Interviewer: The target is the DUF3558 domain-containing protein from Mycobacteroides franklinii: MPAPHPPPDEHSDGTPFEPCTAFTAEELRGWGVDPSTVDDMSVEMHNLIRGCAWWQTNESWSLTINVLNASVERYLRPDKLLKLQEPVTVGGLSGAVNSSSGRQIHCDIVLPSRKAVVFFSVRVTSGREGALLVPDACNKAVDVATAVAGRLPQ

The starting nanobody is: QVQLVESGGGLVQAGGSLRLSCAASGRLSDSANVGWFRQAPGKEREIVGAIFSGFLLDYYADSVRGRVTISRDYAQNTVYLQMNSLKPEDTAVYYCAAHDKDSRGGSFEEKDIDYWGQGTQVTVSS

In silico complex, binder last:
Amino acid sequence: MPAPHPPPDEHSDGTPFEPCTAFTAEELRGWGVDPSTVDDMSVEMHNLIRGCAWWQTNESWSLTINVLNASVERYLRPDKLLKLQEPVTVGGLSGAVNSSSGRQIHCDIVLPSRKAVVFFSVRVTSGREGALLVPDACNKAVDVATAVAGRLPQ
Amino acid sequence: QVQLVESGGGLVQAGGSLRLSCAASGRLSDSANVGWFRQAPGKEREIVGAIFSGFLLDYYADSVRGRVTISRDYAQNTVYLQMNSLKPEDTAVYYCAAHDKDSRGGSFEEKDIDYWGQGTQVTVSS
């Protein structure tokens, strides 16, 4: 497990939900990622977000779950450069699905949690090989977000 | 592969403004993280700012916050750095950078940059 996560700051303190400690190893393995591959996103993003990333065992794809202070509406504003952008209901929550690379390769499911949003992101890392192992990045992201939605404080 | 070419550098008076351009050739994805670094003489290269495209977030280093803006024109495949209220301390070689290959969508650290430009000199006179 990673070291204790730093406390949230003004960029991501809009919810008490903490992706890096919210899940058991069994849950993570059930989703298809290796719990030992955990990586801390707050350092990599200069504290603009907080959360964690995990890799599939052969590193064909990754799951990243991040928190930032924003609204779902921000991610539904028209952007003609996105290949997919639409509202979605997941676990009774009104969210967004976004993809700039196409639903099979990359997908963000964005759900509300108090004054923040939680991103459930799946990204295929090996291109053609990863696509064969994960049938659809959006399907995986929706599955994870569905399992977690009831745990997001409102 | 992707090539990044900066332009727009030069000599400018303190208090002035300058816009740097970075033309990308090849397939830089719309979800790539893009931004600018700079290196002043005798100093380490430092981030100026970045667009984290997957989150629609902009980051700016404290030394330039409020004085610079990064933008991207997807139709022209070009990244811009608008610099205002320039100071002699802003004198540096400015590098366009892109991180396009990370499967986790997150980083803009120097070690993670996939494509670097060759740099353009900005000199701010007092």
């Amino acid at each position: 497990m990673p070291a204790p996560h730093p406390p949230p700051d003004e960029h991501s303190d809009g919810t008490p939900f903490e992706p890096c400690t919210a899940f058991t190893a069994e849950e993570l393995r059930g989703w298809g990622v290796d719990p030992s591959t955990v990586d801390d996103m707050s350092v990599e993003m200069h504290n603009l977000i907080r959360g964690c990333a995990w890799w599939q065992t052969n590193e064909s794809w990754s799951l990243t779950i991040n928190v930032l202070n924003a609204s779902v509406e921000r991610y539904l504003r028209p952007d003609k450069l996105l290949k997919l952008q639409e509202p979605v209901t997941v676990g009774g929550l009104s969210g967004a699905v976004n993809s700039s690379s196409g639903r099979q390769i990359h997908c963000d499911i964005v759900l509300p949690s108090r004054k923040a949003v939680v991103f459930f992101s799946v990204r295929v890392t090996s291109g053609r090989e990863g696509a064969l192992l994960v049938p659809d990045a959006c399907n995986k992201a929706v599955d994870v977000a569905t399992a977690v939605a009831g745990r997001l404080p409102q | 592969q992707v090539q990044l070419v900066e332009s727009g550098g030069g000599l400018v008076q303190a208090g002035g403004s300058l816009r740097l351009s970075c033309a990308a050739s090849g397939r830089l994805s719309d979800s790539a993280n893009v931004g600018w670094f700079r290196q002043a003489p005798g100093k380490e290269r430092e981030i100026v700012g970045a667009i984290f495209s997957g989150f629609l977030l902009d980051y700016y280093a404290d030394s330039v916050r409020g004085r610079v803006t990064i933008s991207r024109d997807y139709a022209q495949n070009t990244v811009y750095l608008q610099m205002n209220s320039l100071k002699p301390e802003d004198t540096a070689v400015y590098y366009c950078a892109a991180h396009d290959k990370d499967s986790r969508g997150g980083s803009f650290e120097e070690k993670d940059i996939d494509y670097w430009g060759q740099g353009t000199q900005v000199t701010v006179s007092s």

Designer: Every structure and binding outcome here is predicted from a modeled interface, not measured.

Interviewer: Numbering sequentially along each chain, trial 1 changes the binder's serine 29 to aspartate, in CDR1. The serine has no stable contact.

Designer: Predicted affinity increases. Asp29 hydrogen-bonds to the backbone of target Arg103 and Gln104, probably anchoring CDR1 to that loop. This becomes the parent sequence.

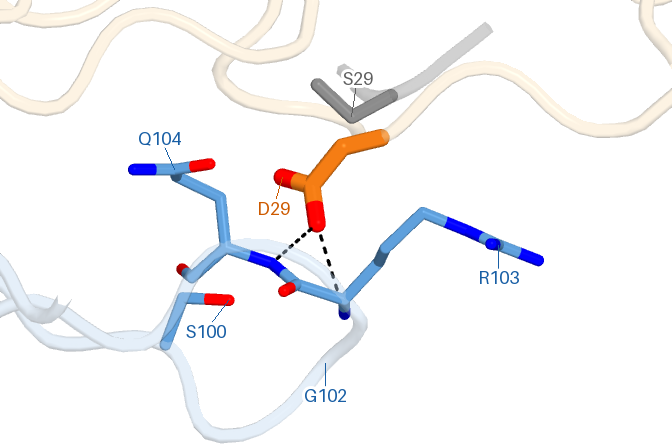
Serine 29 to aspartate near target Arg103 and Gln104, with the old side chain gray, the new orange and target residues blue. Here and below, any dashes link polar atoms that lie close in one sampled model; the text counts only contacts that most of the models share.

Interviewer: Trial 2 changes CDR2: phenylalanine 52 to lysine, glycine 54 to serine and leucine 56 to histidine. Phe52 rests on target Met45 and Leu48, and Leu56 on a patch including Tyr75 and Leu81.

Designer: Predicted affinity decreases sharply. No reliable pose emerges, so I can only infer that polar replacements suit these greasy surfaces poorly.

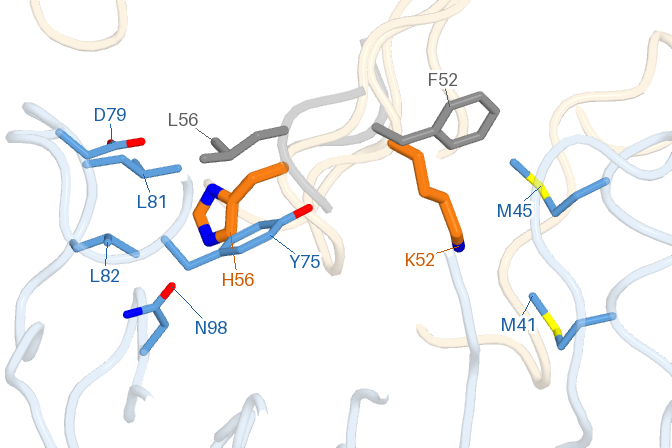
Leucine 56 to histidine and phenylalanine 52 to lysine, near target Met45, Tyr75 and Leu81.

Interviewer: Trial 3 takes glycine 54 to leucine and, in CDR3, aspartate 100 to glutamate and serine 103 to leucine. Only Ser103 makes much contact, with target Trp55 and Ser62.

Designer: Predicted affinity increases, and all three are kept. Leu54 meets target Asp108 and Phe119, Glu100 forms a salt bridge with target Arg103, and Leu103 lies against target Arg123. Longer side chains seem to close gaps, though the credit can't be divided.

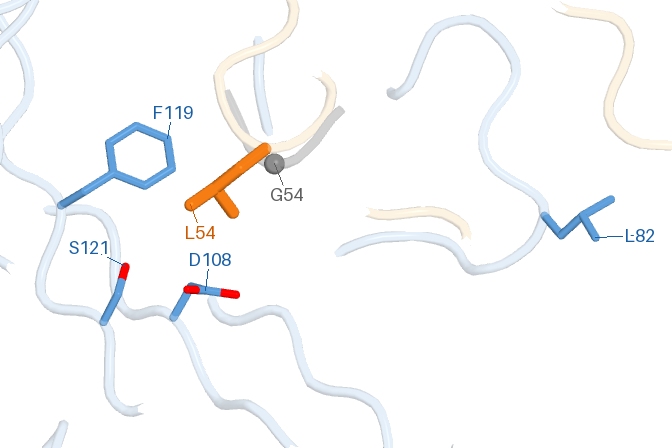
Glycine 54 to leucine, near target Asp108 and Phe119.

Interviewer: Trial 4 combines aspartate 29 to asparagine, phenylalanine 55 to glutamine and phenylalanine 108 to leucine. Asp29 touches target Gln104, while Phe55 sits among target Met45, Ile49, Asn66, Leu68 and Phe119.

Designer: There is a large decrease in predicted affinity. Asn29 loses contact, and of those five partners Gln55 keeps only Met45. Vacating a mostly hydrophobic pocket probably contributes.

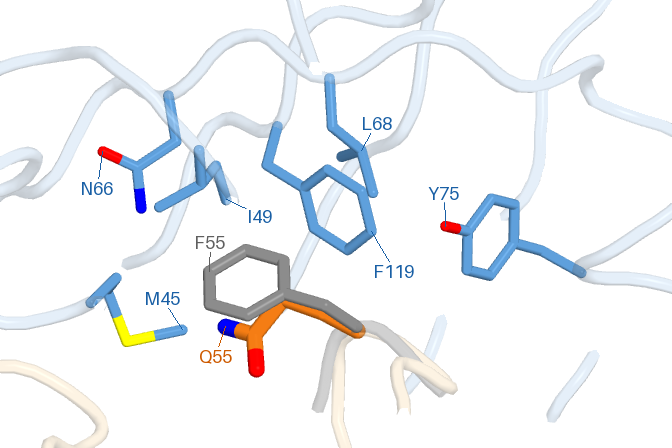
Phenylalanine 55 to glutamine, near target Met45, Ile49 and Phe119.

Interviewer: Trial 5 has arginine 27 to tryptophan, aspartate 102 to glutamate and leucine 103 to isoleucine. The originals hydrogen-bond to target Arg103, Ser126 and Arg123, respectively.

Designer: Predicted affinity decreases. Trp27 keeps its backbone bond and adds packing, but the other two bonds disappear, which may outweigh that gain.

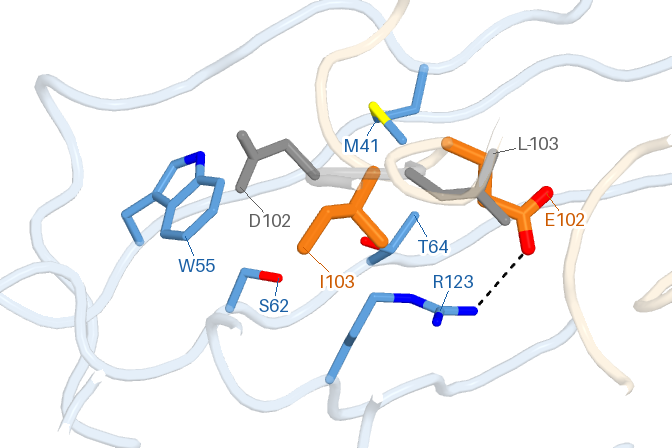
Leucine 103 to isoleucine and aspartate 102 to glutamate near target Trp55 and Arg123, with the old binder overlaid on the new pose.

Interviewer: What about trial 6: aspartate 102 to histidine, glycine 106 to tyrosine and phenylalanine 108 to asparagine? Asp102 bonds to target Ser126, Gly106 grazes the surface, and Phe108 has no stable partner.

Designer: Predicted affinity decreases greatly. His102 reaches target Gln104 and Tyr106 target Met41, but the binder's Leu103 and Arg104 lose contacts, suggesting CDR3 sits less well.

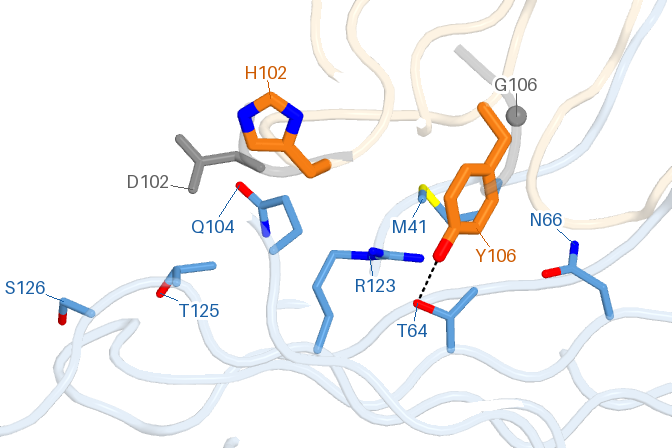
Aspartate 102 to histidine and glycine 106 to tyrosine, near target Met41, Gln104 and Ser126.

Interviewer: Trial 7 pairs serine 31 to glycine with glycine 106 to leucine. Ser31 brushes target His106 and Arg123, and Gly106 the loop around target Met41.

Designer: The pair decreases predicted affinity. Leu106 reaches target Ile49, but binder residues 102 and 103 lose hydrogen bonds and Gly31 makes no lasting contact. Either mutation could be responsible.

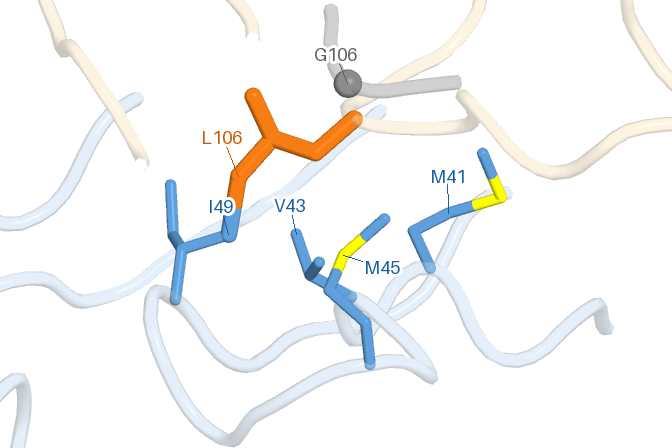
Glycine 106 to leucine, near target Met41, Val43 and Ile49.

Interviewer: Trial 8 is aspartate 29 to glutamine alone, where the binder touches target Gln104.

Designer: Predicted affinity decreases steeply. Gln29 finds no stable partner, and nearby Arg27 loses its backbone bond to target Arg103. A short, negative side chain seems best suited to this arginine-bearing loop.

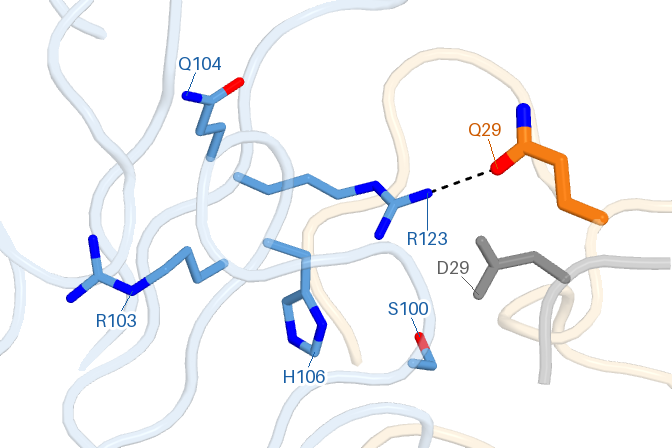
Aspartate 29 to glutamine, near target Arg103 and Gln104.

Interviewer: Trial 9 brings leucine 54 to phenylalanine, glutamate 100 to asparagine and glycine 106 to alanine. Leu54 contacts target Asp108 and Phe119, and Glu100 pairs with target Arg103.

Designer: The decrease in predicted affinity is large. Phe54 lies against target His106 and Arg123 instead, neutral Asn100 loses the salt bridge, and Ala106 adds little. Both the ring's bulk and the missing charge may matter.

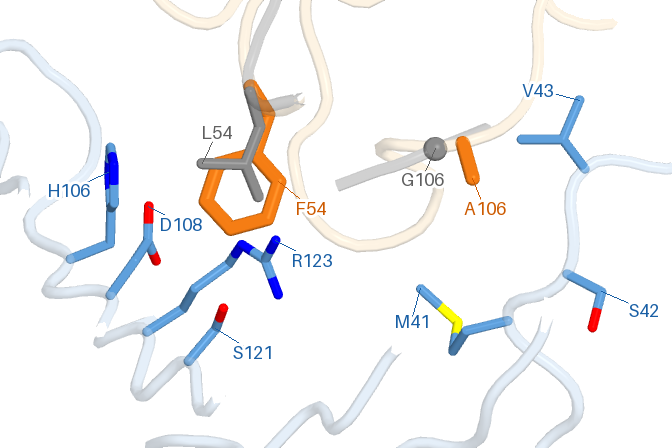
Leucine 54 to phenylalanine and glycine 106 to alanine, near target Met41, His106 and Arg123.

Interviewer: Trial 10 changes glutamate 109 to leucine. This CDR3 acid only skims target Glu44.

Designer: Predicted affinity decreases, despite removing a like charge. Leu109 is just as peripheral, and binder Leu56 and Leu103 lose some packing. The local contacts don't explain it.

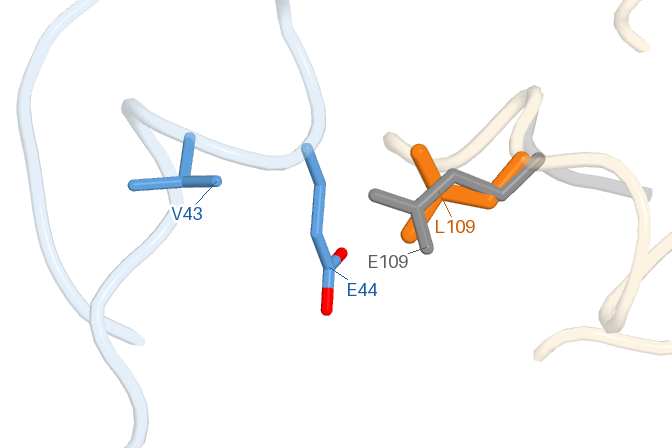
Glutamate 109 to leucine, near target Val43 and Glu44.

Interviewer: Trial 11 takes serine 31 to valine and aspartate 102 to glutamate. Ser31 is at the interface's edge, while Asp102 holds the backbone of target Ser126.

Designer: Predicted affinity decreases, although Glu102 gains a salt bridge with target Arg128. Val31 stays marginal and CDR2 sheds several contacts, perhaps costing more than the bridge returns.

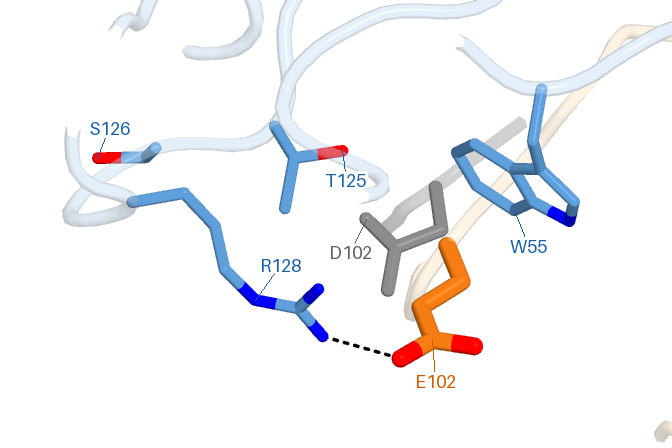
Aspartate 102 to glutamate, near target Ser126 and Arg128.

Interviewer: In trial 12, it's phenylalanine 52 to isoleucine and leucine 103 to glutamine. Phe52 covers target Met45 and Leu48, and Leu103 meets target Arg123.

Designer: Together they decrease predicted affinity. Ile52 reaches only Met45, and Gln103 hardly engages Arg123. Reduced nonpolar packing at either site is a plausible cause.

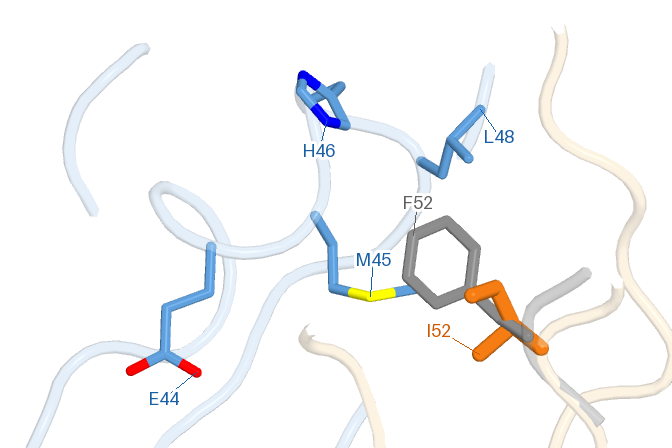
Phenylalanine 52 to isoleucine, near target Met45 and Leu48.

Interviewer: Trial 13 combines phenylalanine 55 to isoleucine, leucine 57 to proline and serine 107 to threonine. Phe55 fills its pocket, Leu57 touches target Leu68, and Ser107 grazes target Glu44.

Designer: Predicted affinity decreases sharply, with no trustworthy pose to inspect. Proline might distort CDR2, and isoleucine might underfill the pocket.

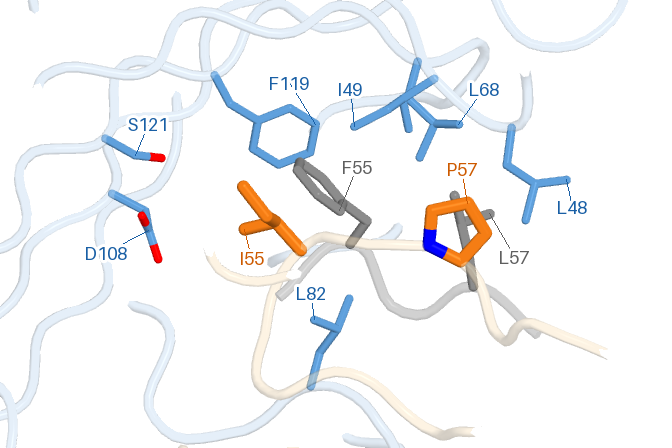
Phenylalanine 55 to isoleucine and leucine 57 to proline, near target Ile49, Leu68 and Phe119.

Interviewer: Trial 14 pairs serine 31 to glycine, at the edge, with phenylalanine 55 to leucine, in that same pocket.

Designer: Predicted affinity decreases. Leu55 retains target Ile49 and Phe119 but loses Met45, Asn66 and Leu68. The ring's breadth probably matters, though Gly31 may share the blame.

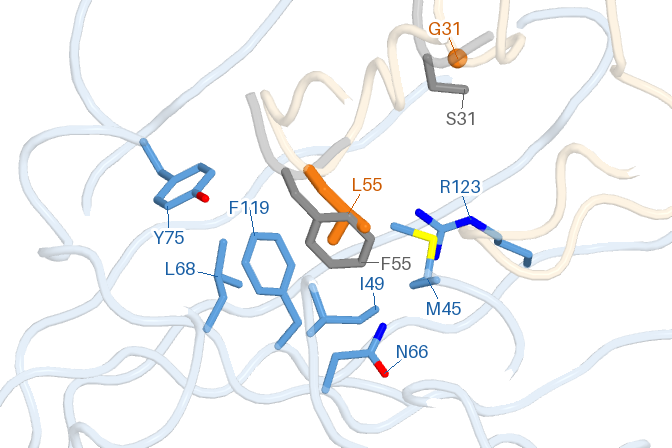
Phenylalanine 55 to leucine and serine 31 to glycine, near target Ile49, Phe119 and Arg123.

Interviewer: Trial 15 has phenylalanine 52 to proline and tyrosine 59 to phenylalanine. Both originals lean on target Leu48, and Tyr59 also on target His46.

Designer: A large decrease in predicted affinity follows, and the pose is uncertain. Proline removes a ring and constrains the backbone, making it the likelier culprit, but neither mutation is tested alone.

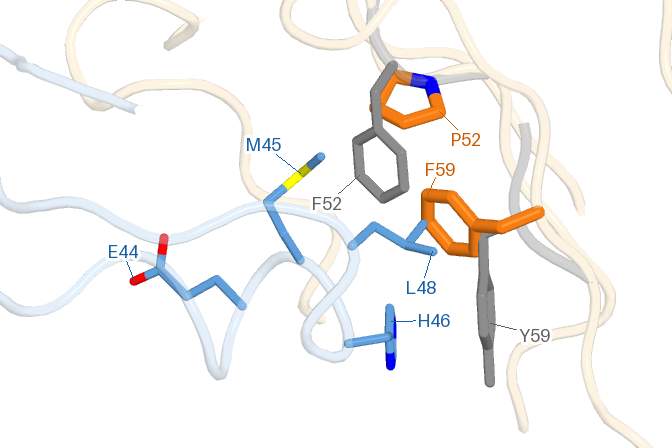
Tyrosine 59 to phenylalanine and phenylalanine 52 to proline, overlaid on the earlier pose near target Met45, His46 and Leu48.

Interviewer: Trial 16 changes lysine 101 to phenylalanine, glycine 105 to serine and glycine 106 to leucine. These CDR3 residues make glancing contact at most.

Designer: Predicted affinity increases, and all three join the parent sequence. The pose shifts: Phe101 lies against target Arg123, Leu106 against target Met41 and Val43, and Asp29 takes over Glu100's salt bridge to target Arg103. Ser105 makes little contact. Added hydrophobic packing probably helps, but trial 7 also had Leu106, so its companions seem to matter.

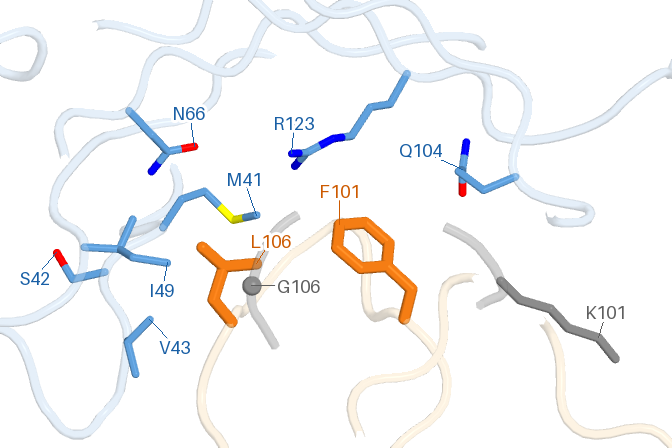
Glycine 106 to leucine and lysine 101 to phenylalanine, near target Met41, Val43 and Arg123.

Interviewer: Trial 17 takes leucine 57 to phenylalanine and histidine 99 to lysine. Leu57 now touches target Leu48, Ile49 and Leu68, while His99 has no stable partner.

Designer: Predicted affinity increases, and both are kept. Phe57 covers target Leu48 and Leu68, while Lys99 stays unengaged. Elsewhere, Glu100 regains its salt bridge, and binder Leu56 and Leu106 add packing. Either mutation might help the loops settle.

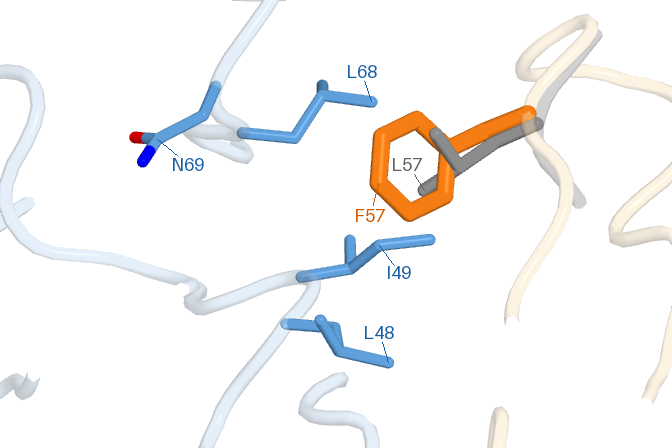
Leucine 57 to phenylalanine, near target Leu48 and Leu68.

Interviewer: Which design is best overall?

Designer: The one from trial 17, with predicted affinity far above the start: QVQLVESGGGLVQAGGSLRLSCAASGRLDDSANVGWFRQAPGKEREIVGAIFSLFLFDYYADSVRGRVTISRDYAQNTVYLQMNSLKPEDTAVYYCAAKEFDLRSLSFEEKDIDYWGQGTQVTVSS

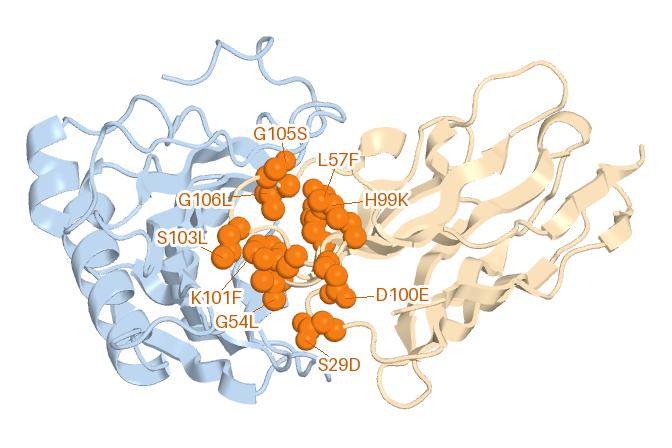
The final complex, target pale blue and binder pale orange, with side chains that differ from the start as orange spheres.

Interviewer: What does this target want from a binder?

Designer: The predictions favor a hydrophobic CDR2. That means Phe55 in the pocket lined by target Ile49, Leu68 and Phe119, aromatic rings at binder positions 52, 57 and 59 around target Met45 and Leu48, and leucines at 54 and 56.

Around that core, they favor the acids Asp29 and Glu100 beside target Arg103, with Asp29 best supported by single mutations. In CDR3, the best design sets nonpolar Phe101 and Leu103 against target Arg123 and Leu106 against target Met41 and Val43. The binder's Arg104, never varied, pairs with target Asp39 and Glu59.

They disfavor proline, polar or smaller replacements for the binder's Phe52 and Phe55, and replacing its Asp29, Asp102 or Glu109. Most mutations come in groups, so these patterns are firmer than the credit for any one residue.